Binder edits on an ABC transporter permease from Crocinitomicaceae

The binder covered a broad surface of this Crocinitomicaceae ABC transporter permease, spanning exposed strands, neighbouring helices and the loops beside them. It was a 69-residue minibinder with three helices and a tail. All structures and outcomes here were computed, and none was checked by experiment.

Target sequence: MDFPIDIRRFLPHRKPMLMVDEITCLNDEEITTTLEILEDNIFLENGALSEIGIIENAAQTSSGIIGRPYFDQNEGDENYSIQGYISKIKSVEIFNLPLLNKTLTTHGRLISSHPVGDIFNCDMICETYCDDVKIAESSFNLIIHV

Starting binder: QKFPEELRKVIKEYYKALKDNDNGFTIEQIEKLIEEEAEEAEEILEKYGREELRDPFKRVFSNYIFIFR

In silico complex, binder last:
């Protein structure tokens, strides 16, 4: 894969609900994404991206790593899709709210993946950075139905 | 155009539900929650005349992974 990759190649999200711009790193265990915080961002509150904007950025980042194996296998099949859901937000810690015109870098890591029948139960952690300073941490449980 | 605060509240309630459920949601429970939130959102979009946001907003509640061309 040639980076950066537009996240819209992996996810159905579109503006105004799209909360990731590009993927800059992606392998079986890790994903890194970027987001420029612009004036039209729907989660901008009082000149900063709100907690729900940070959570959505992390959730969309996490979804990108889960989709990677199926993207390579099904490239060109526009009817193919996989249903994936966040079943639980296990934790969210926000240290600072990032300001308008800043760029977020979010690192997601797949901690575990357990098959249960036709379902994969996945644990993800995310660390969110602005100006090389960690501003948030989050942890999710995802369910993927293949 | 300005995003209605009522829609932000719907999204906040959705994420609060995901945080507050100690056991996590099953797929059936998530789909039901998404349908309920999407119905509430549609009423708000109609109230503000923002029906063009229906499909983008529905995708906030749908965290599914799929492949595009």
């Amino acid at each position: 894969m040639d980076f950066p990759i537009d996240i819209r190649r992996f996810l159905p999200h579109r503006k105004p609900m799209l909360m990731v711009d590009e993927i800059t790193c992606l392998n079986d265990e890790e994903i890194t994404t970027t987001l420029e915080i612009l004036e039209d961002n729907i989660f901008l509150e009082n000149g900063a991206l709100s907690e729900i904007g940070i959570i959505e950025n992390a959730a969309q980042t996490s979804s990108g790593i889960i989709g990677r194996p199926y993207f390579d296998q099904n490239e060109g099949d526009e009817n193919y899709s996989i249903q994936g859901y966040i079943s639980k937000i296990k934790s969210v810690e926000i240290f600072n709210l990032p300001l308008l015109n800043k760029t977020l870098t979010t690192h997601g890591r797949l901690i575990s993946s357990h098959p249960v029948g036709d379902i994969f139960n996945c644990d993800m952690i995310c660390e969110t950075y602005c100006d090389d300073v960690k501003i948030a941490e989050s942890s999710f449980n995802l369910i993927i139905h293949v | 155009q300005k995003f209605p605060e009522e829609l932000r509240k719907v999204i906040k309630e959705y994420y609060k539900a995901l945080k507050d459920n100690d056991n996590g949601f099953t797929i059936e429970q998530i789909e039901k929650l998404i349908e309920e939130e999407a119905e509430e959102a549609e009423e708000i979009l109609e109230k503000y005349g923002r029906e063009e946001l229906r499909d983008p907003f529905k995708r906030v509640f749908s965290n599914y992974i799929f492949i595009f061309r």

Each step was compared with the reference, the best design up to that point. Edited positions belong to the binder, and the residues they touched belong to the target. Edits came in groups, so explanations for any single one are inferences.

The first step was P4N+F25L+E31K. P4 had no steady contact, F25 made a backbone hydrogen bond with S87, and E31 hydrogen-bonded to Y85. The combination was predicted to be helpful and became the reference. N4 reached I42, L25 kept the backbone bond, and K31 only grazed Y85, suggesting that the glutamate's bond was dispensable.

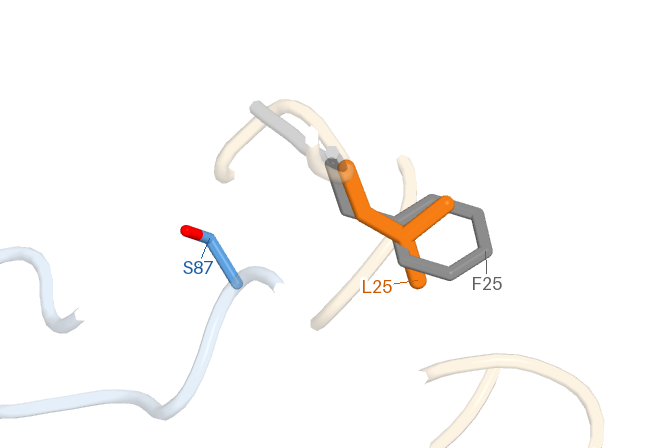
F25L beside target S87, with the old side chain gray, the new one orange and target residues blue. Each close-up shows one of several predicted models, with close polar atoms joined by dashes; some don't hold up in repeat predictions, and the text doesn't count them.

Next came R8Q+Y15W+G24N+F66A. R8 formed a salt bridge with E45, Y15 lay against I52, I55 and I89 while bonding to E56, G24 brushed S87, and F66 touched R9, F10 and L11. This variant underperformed in silico. Neutral Q8 lost the salt bridge, bulkier W15 left I52, and A66 barely reached the target; any of these could have contributed.

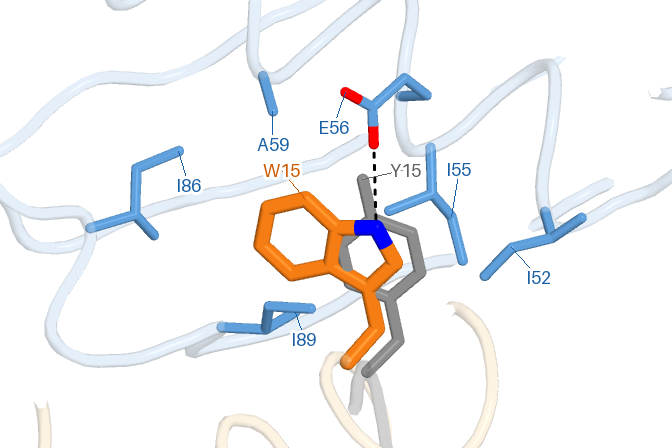
Y15W among target I52, I55, E56, A59, I86 and I89.

Y15K+L18N+L25N+I27Q altered Y15 on its isoleucine patch, L18 on I86 and I89, L25 beside S87, and I27 on I143 and H145. It ranked far worse, and no reliable bound arrangement emerged. Putting polar groups in place of so much hydrophobic surface probably undermined the interface.

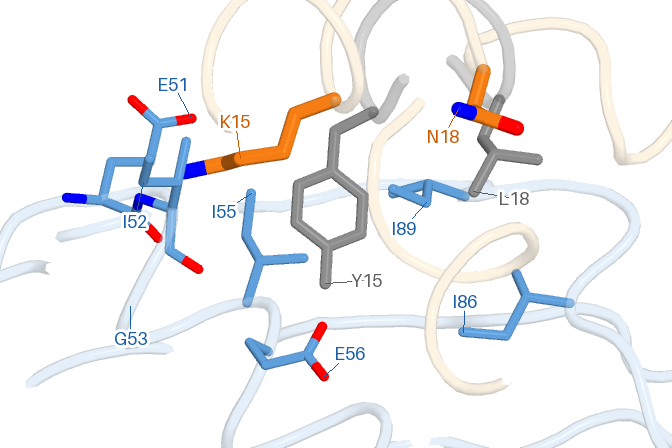
Y15K+L18N laid onto the earlier pose, near target I52, I55, E56, I86 and I89.

In R8Y+K12R+L18V+R69Q, the old residues were R8 paired with E45, K12 on I52, L18 on I86 and I89, and R69 skimming F71. The set was expected to hurt badly. The binder shifted, and although R12 took over the salt bridge to E45, V18 lost the backbone bond to I89. Valine's shorter, branched side chain may have seated the helix poorly.

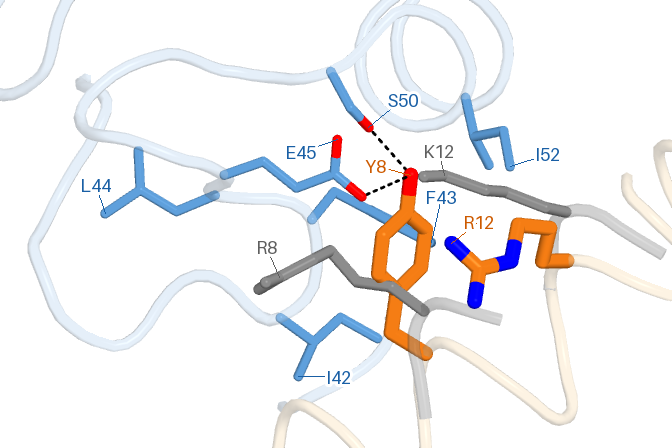
R8Y+K12R near target I42, F43, E45, S50 and I52.

Y15S+G24Q+F68I changed the tyrosine over I52, I55 and I89, the glycine near S87, and F68, which rested on F71, D77 and E78. Binding was predicted to weaken sharply, with no dependable placement of the binder. Serine was probably too small to cover the isoleucines.

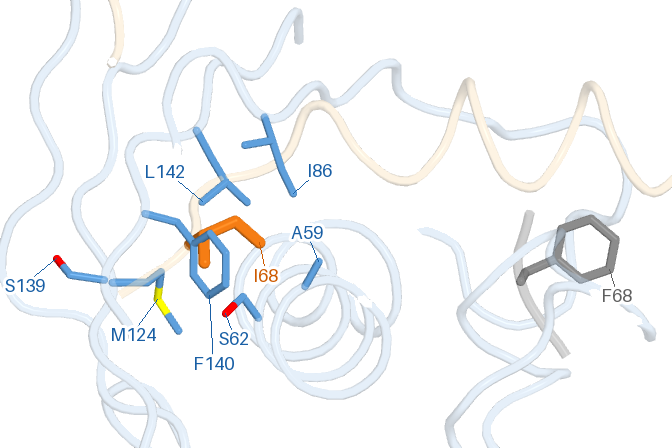
F68I laid onto the earlier pose, with target A59, S62, I86, M124, F140 and L142.

L25N+R69W involved L25, bonded through its backbone to S87, and R69, in light contact with R9 and F71. The pair ranked worse. N25 still bonded to the S87 backbone and W69 remained peripheral, so the contacts offered little explanation.

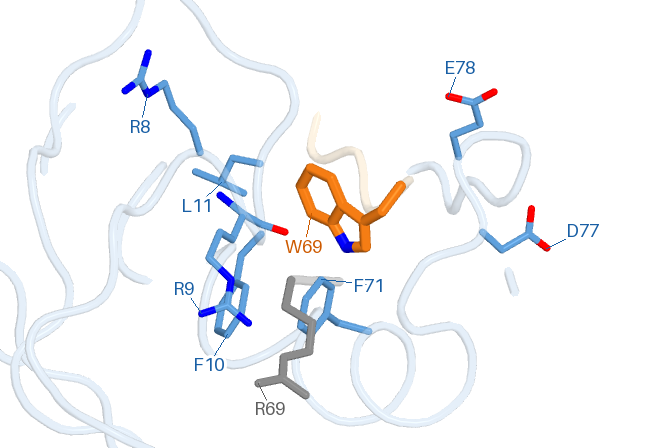
R69W, with the old binder laid onto the new pose, near target R9, F71, D77 and E78.

Before N21F+I65L+F66M, N21 touched K88, I65 touched Q83, and F66 lay along R9 to L11 with a backbone bond to I82. These edits were predicted to be harmful. F21 kept only a backbone bond to K88, while L65 and M66 made glancing contact, suggesting a looser tail.

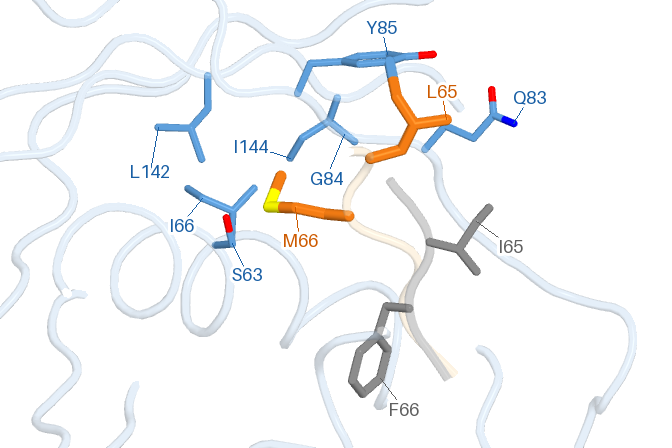
F66M+I65L, with the old binder laid onto the new pose, near target I66, Q83, G84 and Y85.

G24P+F57I+V60A+N63S followed. G24 hardly met S87 and K88, F57 covered P16 and M17, V60 touched M17, and N63 lay loosely near G84. The variant outperformed the reference in silico and replaced it. P24 settled against S87, K88 and N141, while the smaller I57 and A60 both retained M17. Proline may have stiffened the loop while adding contact.

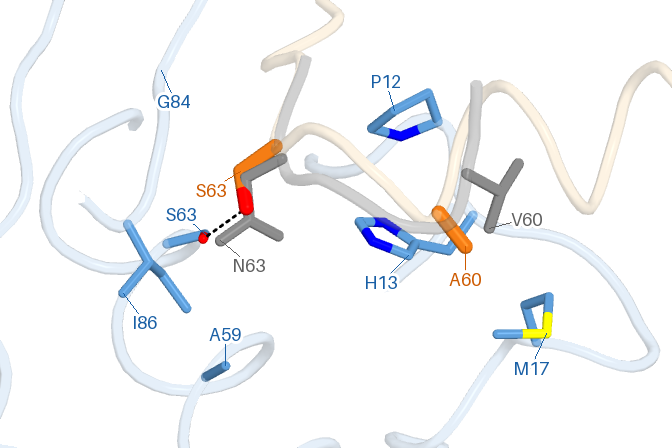
N63S+V60A near target P12, H13, M17, S63 and G84.

With Q1S+I11M+F66G, Q1 had no stable partner, I11 touched M17, F43 and I52, and F66 now rested on P12 and S81. The edits were predicted to strengthen binding and were carried forward. M11 kept F43 and I52, G66 made a backbone bond with F10, and binder S63 bonded to target G84. Glycine may have allowed a tail conformation unavailable to the alanine and methionine tried earlier.

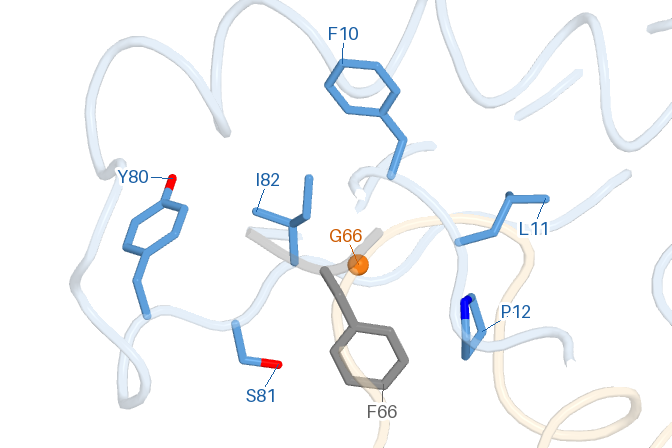
F66G beside target F10, L11, P12, S81 and I82.

Y15R+R59S+I65Y replaced Y15 on the isoleucines, R59, which bonded to the P12 backbone, and I65, nestled against target I66, G67, I82 and I144. The result ranked much worse. R15 gained a salt bridge with E56 but left I55, S59 lost the bond to P12, and Y65 lost most of its hydrophobic partners. Lost packing apparently outweighed the new charge pair.

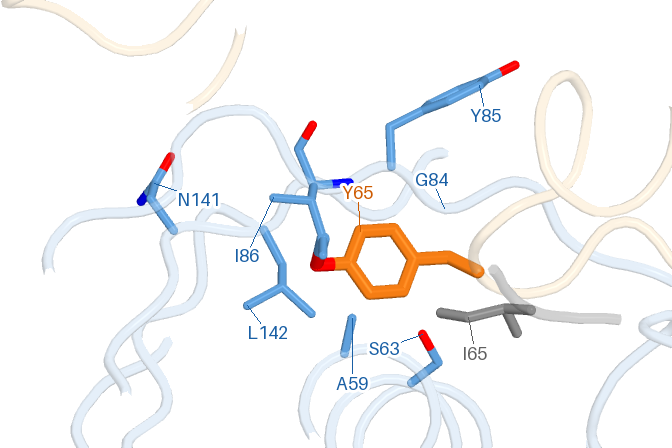
I65Y near target A59, S63, G84, Y85 and I86.

N4K+L18F+I57T+A60S acted on N4 at I42, L18 along I86 to I89, and I57 and A60 on M17. It was predicted to be very harmful. The binder moved, and although F18 kept leucine's contacts, T57 and S60 both left M17. Their hydroxyl groups probably suited the nonpolar methionine poorly.

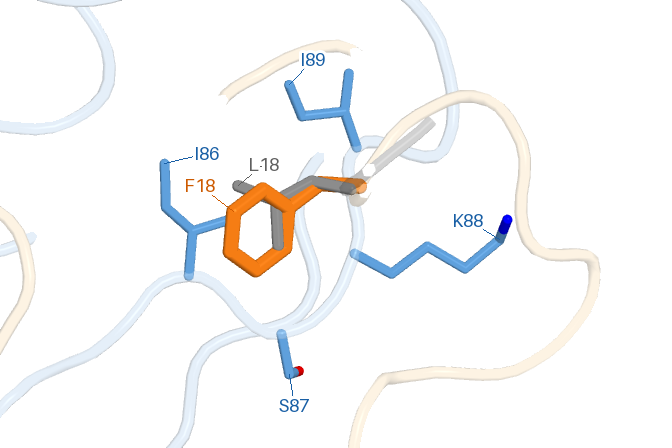
L18F against target I86, S87, K88 and I89.

Then came I34M+P56E+Y64K. I34 rested on Y85 and P56 on K15 and P16, while Y64 lay among H13, A59, Q60 and I86, bonding to E56 and G84. This step was expected to hurt. M34 kept Y85 and binder E56 found R14, but K64 scarcely engaged the target. A flexible lysine likely could not fill the space the ring had occupied.

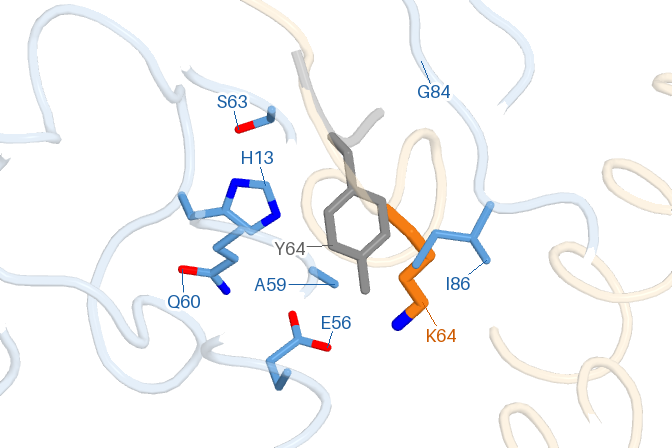
Y64K among target H13, E56, A59, Q60, G84 and I86.

Y15F+I30A+I65L changed Y15, hydrogen-bonded to E56, I30, on Y85, S87 and I143, and I65, against I66 and I144. It was predicted to be harmless, ranking about level, and the reference stayed. F15 covered the same isoleucines without the hydrogen bond, A30 kept only Y85, and L65 retained most contacts. At position 15 the ring seemed to matter more than the hydroxyl.

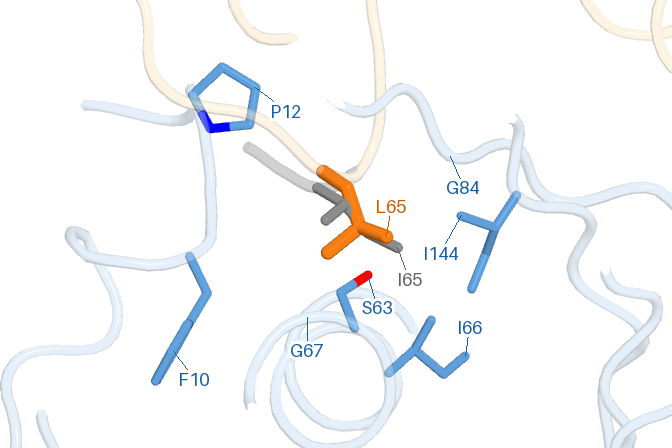
I65L near target F10, P12, S63, I66, G67 and I144.

In L7M+I67P, L7 had only brushed M17 and I42, and I67 had no lasting contact. The pair was expected to help and became the reference. M7 lay against I42, P67 met Y80, and binder R8 added a bond to the L44 backbone. Methionine's reach and proline's rigidity may have secured opposite ends of the binder.

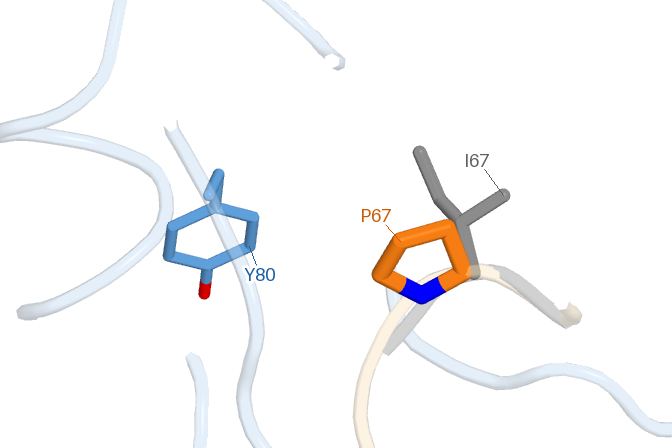
I67P beside target Y80.

K12E+Y15K+I27H+S62G edited K12 on I52, Y15 on the isoleucines, I27 on Y85, I143 and H145, and S62, which grazed Y85. It underperformed by a wide margin in silico. Most contacts survived and K15 paired with E56, so the contacts explained little. Plausibly, lysine covered the patch less well than a ring, and E12 put negative charge near target E45.

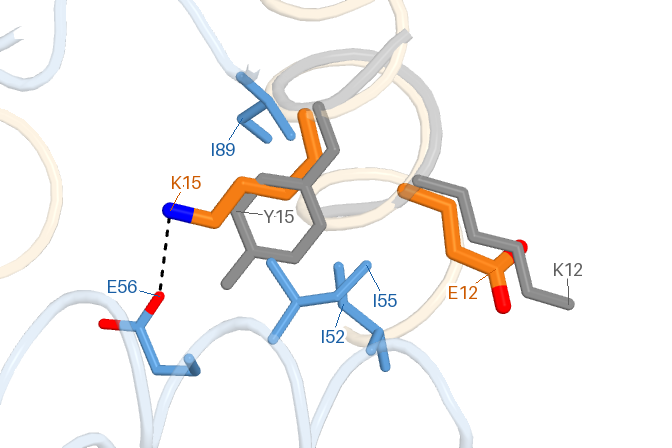
Y15K+K12E near target I52, I55, E56 and I89.

Y15F+A60P+Y64F altered both tyrosines that bonded to E56, along with A60 on M17. The outcome was a far worse ranking. The binder shifted, P60 left M17, and F64 lost H13, E56, A59, Q60 and I86. Since Y15F had been tolerated before, suspicion fell on a proline distorting the third helix, the missing Y64 hydroxyl, or the loss of both bonds to E56 together.

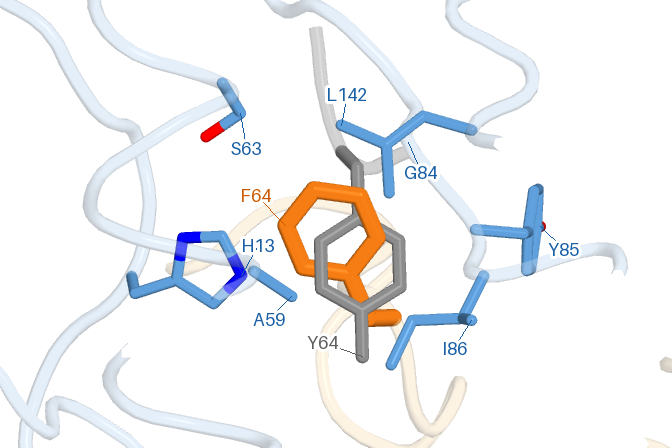
Y64F, with the old binder laid onto the new pose, near target H13, A59, S63, G84 and I86.

The best design overall was the reference established by L7M+I67P. It ranked far better than the start, had a confidently predicted interface, and carried Q1S+P4N+L7M+I11M+G24P+F25L+E31K+F57I+V60A+N63S+F66G+I67P.

Final binder: SKFNEEMRKVMKEYYKALKDNDNPLTIEQIKKLIEEEAEEAEEILEKYGREELRDPIKRAFSSYIGPFR

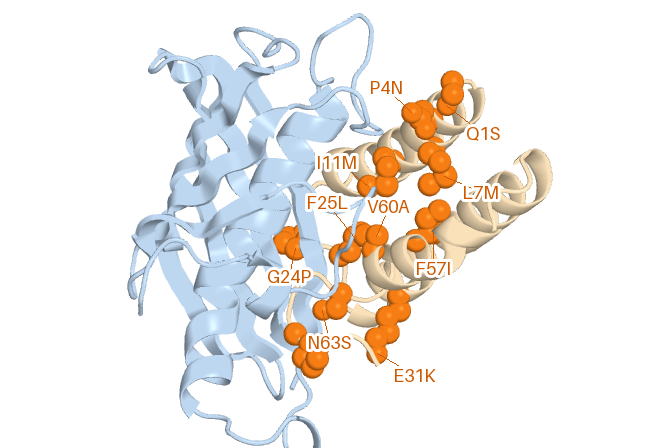
The whole final complex, with the target pale blue, the binder pale orange and side chains that differ from the start as orange spheres.

For this target, the predictions favored tyrosine or phenylalanine at binder position 15 over target I52, I55 and I89, leucine at 18 against I86 and I89, and tyrosine at 64 reaching E56. They favored nonpolar side chains at binder 7 and 11 by target I42 and F43, at 27 by Y85 and I143, at 57 and 60 on M17, and at 65 against I66 and I144. The best design also held arginine at 8 for target E45 and at 59 for the P12 backbone, kept backbone bonds to G84, S87 and I89, and shaped its loops with proline at 24 and 67 and glycine at 66. On this grouped evidence, the predictions argued against charged or small polar residues at binder 15, polar residues facing target M17, proline at binder 60, and trading hydrophobic cover for a salt bridge.